User: My target is a MoaD/ThiS family protein from Desulfobulbus sp., possibly a single domain of it, and my binder is an antibody Fv.

Target sequence: MARIIIPFPFRKHTENRREVDIEGASLSQVIEGLVHRYPGLKTINDQPALLSVFINGRQVQGKTGEWDSVPLRSDDEVSLIIPIAGG

Starting Fv: VH: EVQLLESGGGVVQPGGSLRLSCAASGFTFDNEYMNWVRQAPGRGLEWVSAIFTRVNIIYYADSVKGRFTISRDNSKNTLYLQMNSLRAEDTAVYYCAKEDIIYTDDVILDIIDYWGQGTLVTVSS VL: DIVMTQSPLSLPVTPGEPASISCRSSQSLSKSKSTPFIDWYLQKPGQSPQLLIYLVSNRLSGVPDRFSGSGSGTDFTLKISRVEAEDVGVYYCMQSTSEPPTFGQGTRLEIK

Backbone model:
Amino acid sequence: MARIIIPFPFRKHTENRREVDIEGASLSQVIEGLVHRYPGLKTINDQPALLSVFINGRQVQGKTGEWDSVPLRSDDEVSLIIPIAGG
Amino acid sequence: EVQLLESGGGVVQPGGSLRLSCAASGFTFDNEYMNWVRQAPGRGLEWVSAIFTRVNIIYYADSVKGRFTISRDNSKNTLYLQMNSLRAEDTAVYYCAKEDIIYTDDVILDIIDYWGQGTLVTVSS
Amino acid sequence: DIVMTQSPLSLPVTPGEPASISCRSSQSLSKSKSTPFIDWYLQKPGQSPQLLIYLVSNRLSGVPDRFSGSGSGTDFTLKISRVEAEDVGVYYCMQSTSEPPTFGQGTRLEIK
């Protein structure tokens, strides 16, 4: 399972949890599983440009269609970030 | 530098109302996670409410739901807390607090990192 | 809500001696290998709270290395290896693993 860190604006959709565990071998599978479990997060699929995605502190590059090729391991930490406080 | 300045505290009777303000400077206010946190004798620190200032996404503690309203005016860089139906247990110093994003090699997280000086609200007969 | 319980509530310490503050959660904050969202704040006399440690053990920039945090599950600890006069104040633990964030009741550290 990957650990997904949920940004503040989405936590009402994940049962008030800052983190959730989702099964998947790729970023695409994990995000699809997340939205399936928490349908209020469908914005991730509809407007992916709202989010920055980090795996173990490194930002994921590329378009959402390329997420099938981004492998994940059971200890991976995926941070979903809505950028704030840009100076 | 980040600066947060609370005002609007005072003494009020049970059932009364007060509006707190937090004037913000030193950062881009209209895209922030802002919080109210209060500190009462004997209960310590208690988180009260939060808002994402870019859009109107709001959370409340159960103890204040239906009585308190968080809001902001992005044109004035000001956070507000409207407190209605005040009770003795609402007596506290109220802090305005700003989150920051911490970028690490493992996780990226939002965390409360900047606090104002606080404003005292006393609810007593 | 997750209840955070600190002990001791009052901690008199001789300068130069170590101090240890315990924080216990009402339920486990770790489900597997993940680091829980446990933070420590210090409120010095007459000041607002200031962040010291985040994610159990990470010191914020500028926090002296005499401060350290540890723990897992339900049990978390803040240690000060050698207490200095400037360390006087009230220490709070906070969890933000689940909304709402909740604080311990505070530990007042005093020089005796």
């Amino acid at each position: 399972m990957a650990r997904i860190i949920i940004p503040f604006p989405f936590r009402k959709h994940t049962e008030n949890r800052r983190e959730v565990d989702i099964e998947g071998a790729s970023l695409s599978q994990v995000i699809e599983g997340l939205v399936h479990r928490y349908p209020g997060l469908k914005t991730i699929n509809d407007q992916p440009a709202l989010l920055s995605v980090f795996i173990n502190g490194r930002q994921v590059q590329g378009k959402t269609g390329e997420w099938d090729s981004v492998p994940l391991r059971s200890d991976d930490e995926v941070s979903l970030i809505i950028p704030i406080a840009g100076g | 530098e980040v600066q947060l300045l609370e005002s609007g505290g005072g003494v009020v009777q049970p059932g009364g109302s007060l509006r707190l303000s937090c004037a913000a400077s030193g950062f881009t206010f209209d895209n922030e996670y802002m919080n109210w946190v209060r500190q009462a004798p004997g209960r310590g620190l208690e988180w009260v409410s939060a808002i994402f200032t870019r859009v109107n996404i709001i959370y409340y503690a159960d103890s204040v739901k239906g009585r308190f309203t968080i809001s902001r005016d992005n044109s004035k860089n000001t956070l507000y807390l409207q407190m209605n139906s005040l009770r003795a247990e609402d007596t506290a110093v109220y802090y305005c607090a700003k989150e920051d994003i911490i970028y690490t090699d493992d996780v990226i997280l939002d965390i409360i990192d900047y606090w104002g000086q606080g404003t005292l609200v006393t609810v007593s007969s | 809500d997750i209840v955070m319980t600190q002990s001791p509530l009052s901690l008199p310490v001789t300068p130069g001696e170590p101090a240890s503050i315990s924080c216990r959660s009402s339920q486990s904050l770790s489900k597997s290998k993940s680091t829980p969202f446990i933070d420590w704040y210090l409120q010095k006399p007459g000041q607002s709270p200031q962040l010291l440690i985040y994610l159990v053990s990470n010191r914020l920039s500028g926090v002296p290395d005499r401060f350290s945090g540890s723990g897992s599950g339900t049990d978390f600890t803040l240690k000060i290896s050698r207490v200095e006069a400037e360390d006087v104040g009230v220490y709070y633990c906070m969890q933000s693993t689940s909304e709402p964030p909740t604080f311990g009741q505070g530990t007042r550290l005093e020089i005796k």

What does the site look like?

Reply: The target offers a hydrophobic patch around F8, P9, I82 and I84, and a strand surface carrying I5, F54 and I81. Its charged groups include basic R11 and R18 and acidic D75 and E77. All structures and binding outcomes here are computed predictions, not assay measurements. Numbering runs sequentially along each chain. Antibody residues are marked heavy-chain or light-chain, and the others are the target's.

User: What happens with heavy-chain Y33L plus light-chain S96G?

Reply: This variant is predicted to bind far more weakly than the starting design, which remains the reference, meaning the best design so far. Heavy-chain Y33 rests against target F8, P9 and I84, while light-chain S96 hydrogen-bonds to R18. The substitutions remove an aromatic ring and the serine hydroxyl, but the variant cannot be placed reliably, and either could be responsible.

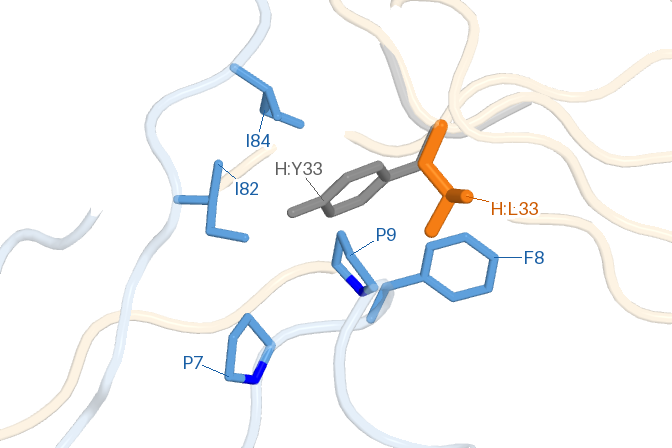
Heavy-chain Y33L overlaid on the reference pose, with the old side chain gray, the new one orange, and target P7, F8, P9, I82 and I84 blue. Dashes in these pictures mark polar contacts in a single prediction; the text goes by what most predictions agree on, which may be fewer bonds.

User: How about heavy-chain D106R?

Reply: It is a predicted gain and becomes the reference. The aspartate offers only a backbone hydrogen bond with target G57. Arginine keeps that, hydrogen-bonds to N56 and the D75 backbone, and lies against E77 in a salt bridge. A long, positive side chain probably suits this acidic stretch better than a short, negative one.

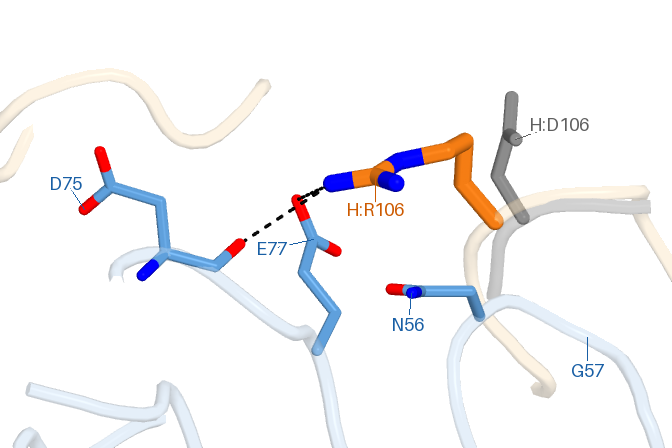
Heavy-chain D106R with target N56, G57, D75 and E77.

User: What does heavy-chain L109G do?

Reply: Predicted binding is much weaker, so leucine stays. It only grazes target R18, and the variant has no dependable pose, so contacts do not explain the loss. Glycine may make the CDR-H3 loop too flexible to hold its neighbours in place.

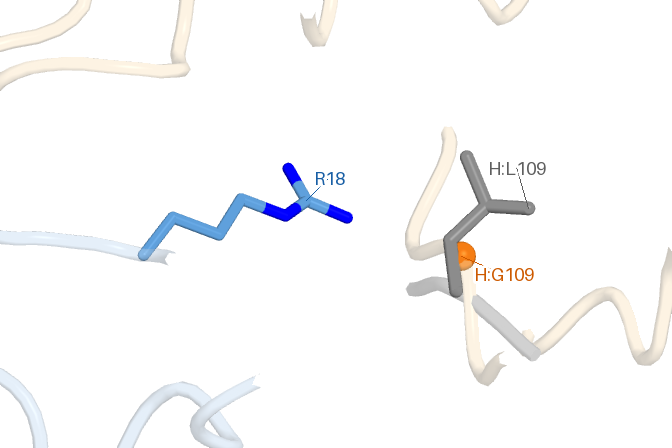
Heavy-chain L109G overlaid on the reference pose, beside target R18.

User: And heavy-chain I101L with heavy-chain R106F?

Reply: The pair is far inferior by the score, and neither is kept. At heavy-chain 101, leucine retains isoleucine's contact with target I84 and adds I81. At heavy-chain 106, phenylalanine merely brushes N56, G57 and E77, giving up arginine's hydrogen bonds and salt bridge. Heavy-chain V107 also loses contact with E77. The missing polar network is a plausible cause, though the substitutions are not tested separately.

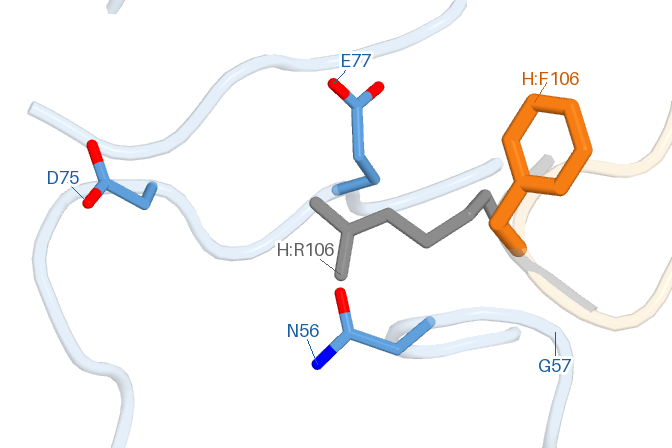
Heavy-chain R106F with target N56, G57, D75 and E77.

User: How does heavy-chain D110E fare?

Reply: It is predicted to bind more tightly and is carried forward. Both acids form salt bridges with target R11 and R18 and a backbone hydrogen bond to R18, while heavy-chain R106 loses its packing against E77. The contacts therefore show no obvious reason for the gain. Glutamate's extra methylene may let it meet the arginines with less strain.

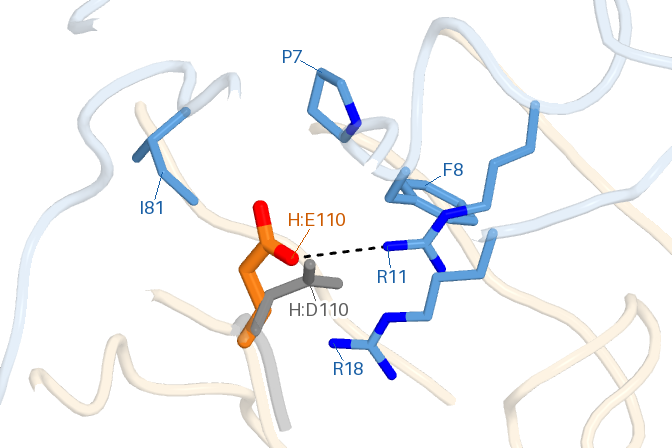
Heavy-chain D110E among target P7, F8, R11, R18 and I81.

User: What about heavy-chain R54Y with light-chain F37P?

Reply: That is a large predicted loss, and the reference stands. Heavy-chain R54 scarcely reaches target I82 and P83, whereas light-chain F37 sits against I5 and R18. Proline removes that ring and restricts the backbone, which could disturb CDR-L1. The variant's placement is too uncertain to describe new contacts, and neither substitution can be singled out.

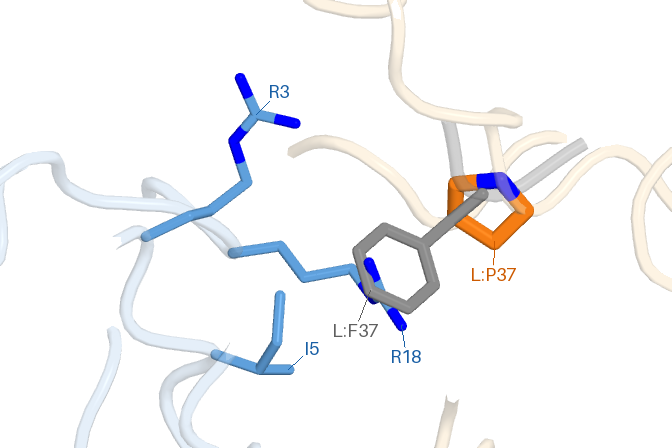
Light-chain F37P with target R3, I5 and R18.

User: And heavy-chain I108V with light-chain E99M?

Reply: Predicted binding is stronger, and both join the reference. At heavy-chain 108, the smaller valine stops packing against target S79 but keeps the backbone hydrogen bond to it, along with contacts to F54 and I81. At light-chain 99, methionine gives up the salt bridge with R11, retains packing against R11 and N16 and the backbone bond with N16, and now reaches F8. Covering that ring may help, but the gain belongs to the pair.

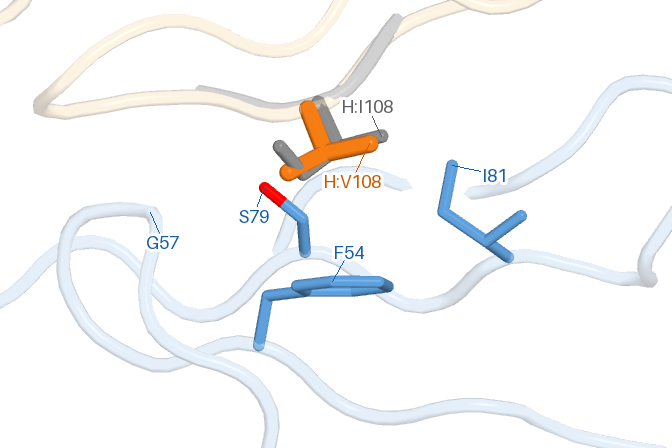
Heavy-chain I108V with target F54, G57, S79 and I81.

User: What comes of heavy-chain Y33N?

Reply: It is predicted to bind more weakly, so tyrosine stays. Where the ring covers target F8, P9 and I84, asparagine just skims I84. Heavy-chain N31 also loses its hydrogen bonds to P83 and A85, and heavy-chain V2 leaves G87. New packing by heavy-chain E32, W47 and R54 apparently cannot compensate, suggesting that a small polar side chain fits this patch poorly.

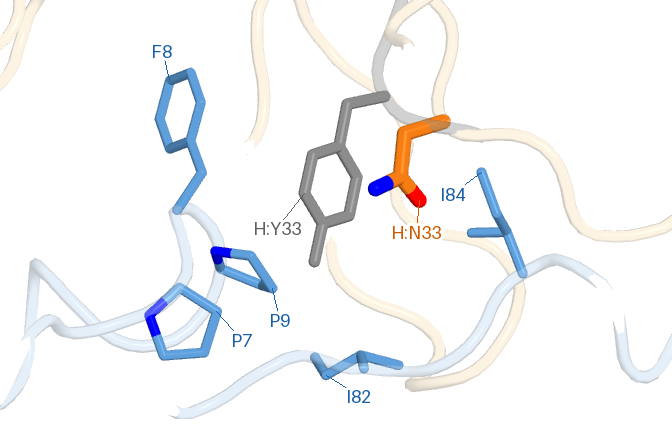
Heavy-chain Y33N with target P7, F8, P9, I82 and I84.

User: What about heavy-chain E110D?

Reply: Restoring aspartate gives a large predicted loss, so glutamate remains. The salt bridges with target R11 and R18 and the backbone bond to R18 persist, and heavy-chain Y33, I101 and L109 even gain contacts. None of that accounts for the drop, but glutamate is now favored in two different backgrounds, which supports the idea that reach matters.

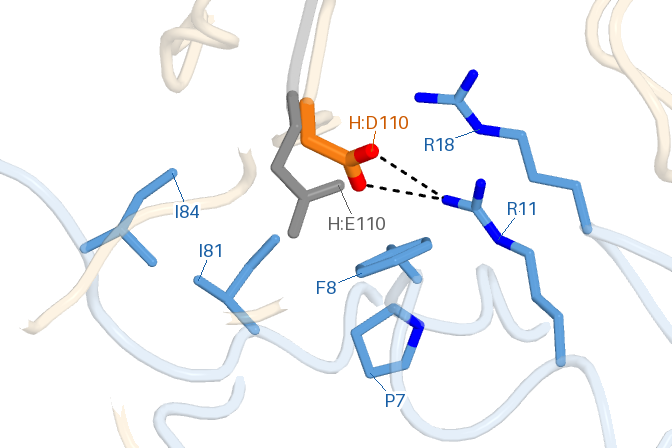
Heavy-chain E110D among target P7, F8, R11, R18, I81 and I84.

User: How does light-chain S98E compare?

Reply: Predicted binding is about the same, and the reference holds. Serine's hydrogen bond to the backbone of target N16 gives way to glutamate packing against that residue, apparently an even trade.

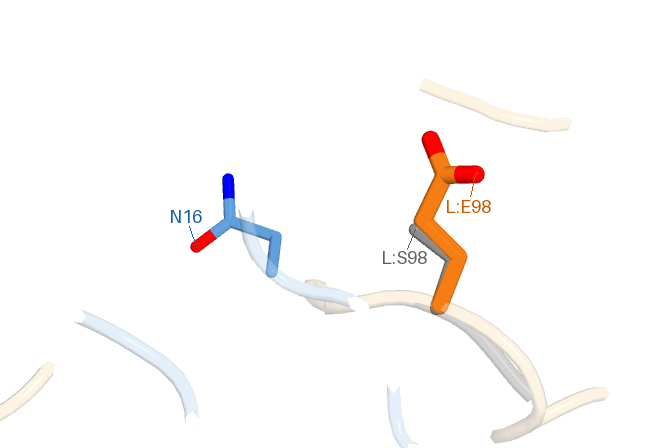
Light-chain S98E beside target N16.

User: And heavy-chain T28H with heavy-chain F52Y?

Reply: The variant is roughly level by the score and is not adopted. Histidine contacts target A85 as threonine does, and tyrosine covers F8, P9 and I82 as phenylalanine does. With the same partners engaged, the altered polar groups seem to add little.

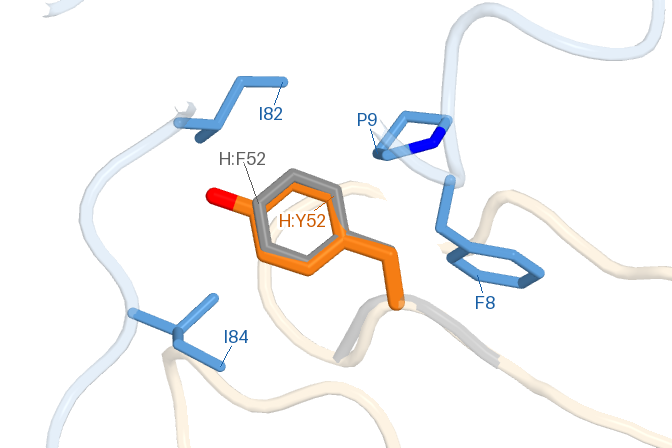
Heavy-chain F52Y with target F8, P9, I82 and I84.

User: What does heavy-chain Y33F do?

Reply: It leaves predicted binding essentially unchanged, and tyrosine is retained. Phenylalanine keeps target F8, P9 and I84 and adds I82. Elsewhere, heavy-chain Y59 and I101 gain contacts, while heavy-chain N31 loses its bond with A85 and light-chain M99 leaves F8. Set beside the asparagine variant, this suggests that the ring matters and the hydroxyl is dispensable.

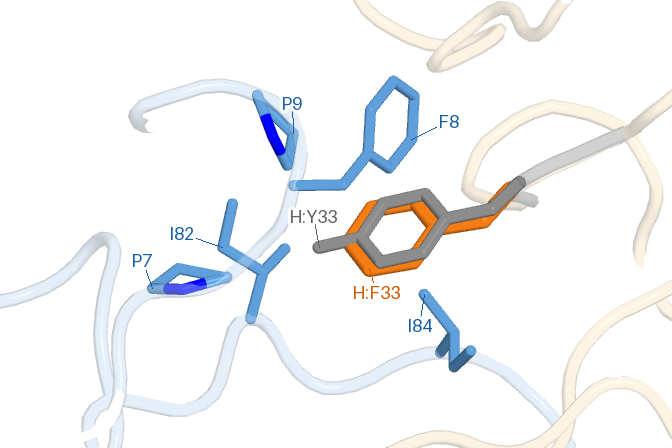
Heavy-chain Y33F with target P7, F8, P9, I82 and I84.

User: How about light-chain K33A?

Reply: There is no clear predicted change, so the reference keeps lysine. Its salt bridge with target D75 disappears, and alanine makes no lasting contact. That bridge may be worth little, as often happens when water competes for both charges.

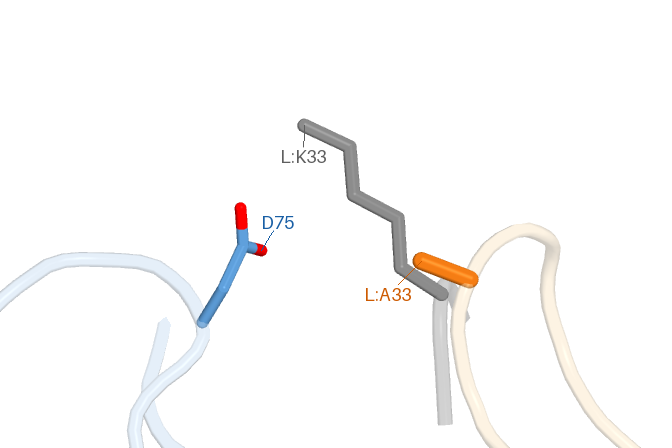
Light-chain K33A beside target D75.

User: What happens with heavy-chain F27T plus heavy-chain F52I?

Reply: This variant is inferior by the score and is set aside. At heavy-chain 27, a glancing contact with target G86 fades. At heavy-chain 52, isoleucine holds F8 and P9 but misses I82. Heavy-chain E32 also lets go of A85, and heavy-chain I58 of K12, although heavy-chain N31 and light-chain S34 gain contacts. Reduced coverage of the hydrophobic patch or a shifted CDR-H1 could each contribute.

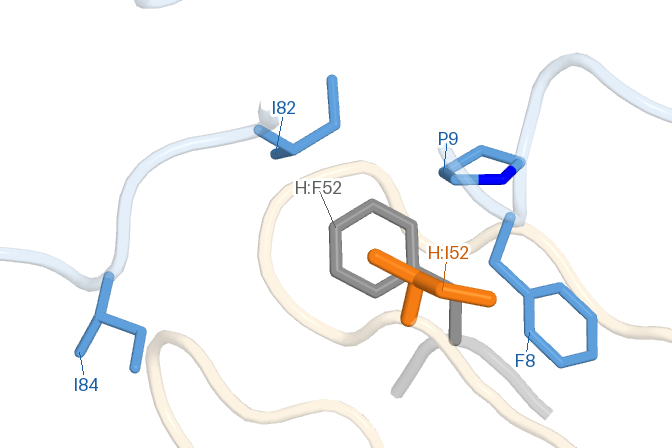
Heavy-chain F52I with target F8, P9, I82 and I84.

User: And heavy-chain L109T?

Reply: It is predicted to bind about as tightly as the reference, which stays. Leucine lightly touches target R18 and I81, whereas threonine hydrogen-bonds to R18, and surrounding contacts show both gains and losses. Since threonine is tolerated and glycine is not, this position may need a side chain mainly to steady the loop.

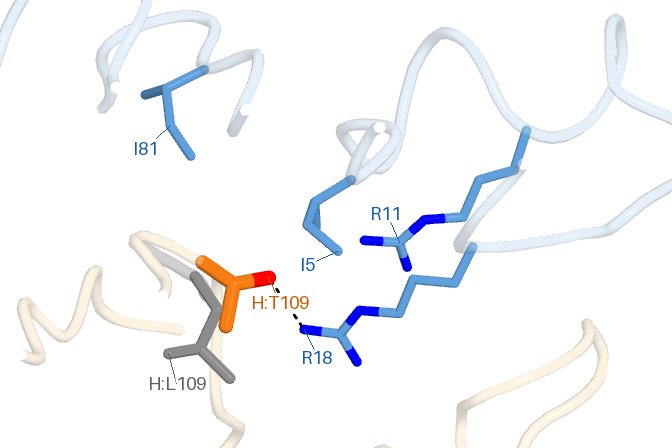
Heavy-chain L109T with target I5, R11, R18 and I81.

User: How does light-chain S98Q fare?

Reply: The predicted effect is neutral, and serine stays. Like glutamate, glutamine leans against target N16 instead of hydrogen-bonding to its backbone. Neither that bond nor a negative charge appears decisive here.

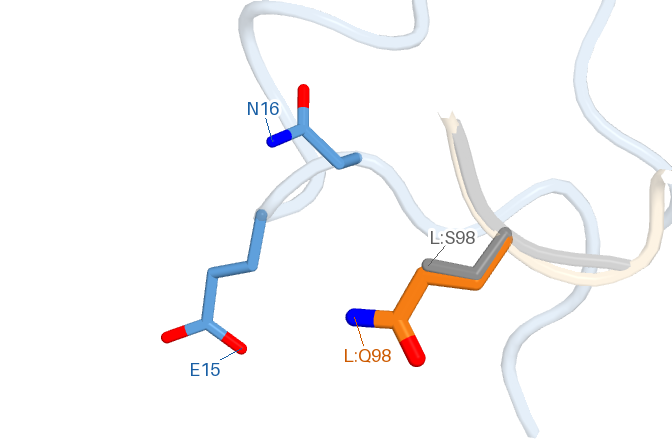
Light-chain S98Q beside target E15 and N16.

User: What about heavy-chain I58K?

Reply: It is comparable by the score and is not carried forward. Both residues hydrogen-bond to target K12 through their own backbone, which probably explains why the side chain makes little difference.

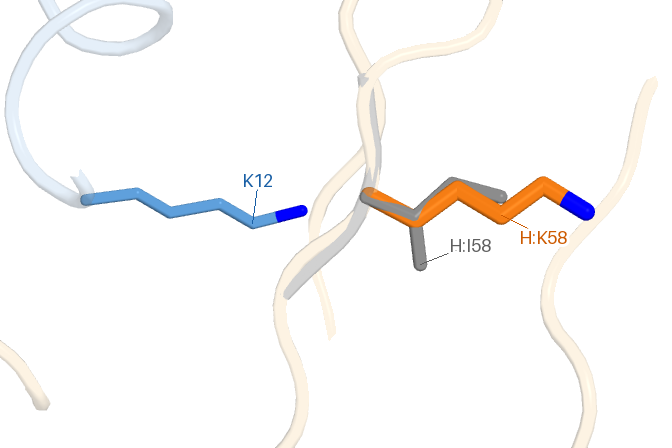
Heavy-chain I58K beside target K12.

User: Which design is best overall?

Reply: It is the one carrying heavy-chain D106R, I108V and D110E with light-chain E99M. It is predicted to bind far more tightly than the start, and its interface is modelled with confidence.

Its sequence: VH: EVQLLESGGGVVQPGGSLRLSCAASGFTFDNEYMNWVRQAPGRGLEWVSAIFTRVNIIYYADSVKGRFTISRDNSKNTLYLQMNSLRAEDTAVYYCAKEDIIYTDRVVLEIIDYWGQGTLVTVSS VL: DIVMTQSPLSLPVTPGEPASISCRSSQSLSKSKSTPFIDWYLQKPGQSPQLLIYLVSNRLSGVPDRFSGSGSGTDFTLKISRVEAEDVGVYYCMQSTSMPPTFGQGTRLEIK

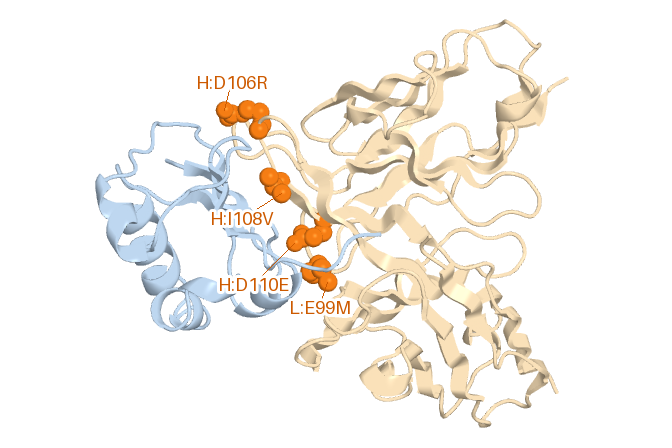
The whole final complex, with the target pale blue, the binder pale orange, and side chains that differ from the start as orange spheres.

User: What does this target want from a binder?

Reply: The predictions favor aromatic rings, tyrosine or phenylalanine, at heavy-chain 33 and 52 over the target's F8 and P9 patch. They also favor long, complementary charges in CDR-H3: arginine at heavy-chain 106 near target N56, D75 and E77, and glutamate at heavy-chain 110 against R11 and R18. Valine at heavy-chain 108 and methionine at light-chain 99 are favored together, both meeting hydrophobic groups. Heavy-chain Y59 and light-chain F37 and S96 also support the modelled interface, though none is varied alone.

The predictions argue against asparagine at heavy-chain 33, glycine at heavy-chain 109 and the shorter acid at heavy-chain 110. With less certainty, because they come from paired substitutions, they discourage aliphatic replacements at heavy-chain 33 and 52, phenylalanine at heavy-chain 106, proline at light-chain 37 and glycine at light-chain 96. Heavy-chain 58 and light-chain 33 and 98 tolerate the substitutions tried, so the priority is to keep the aromatic cover and the charge pairing of CDR-H3.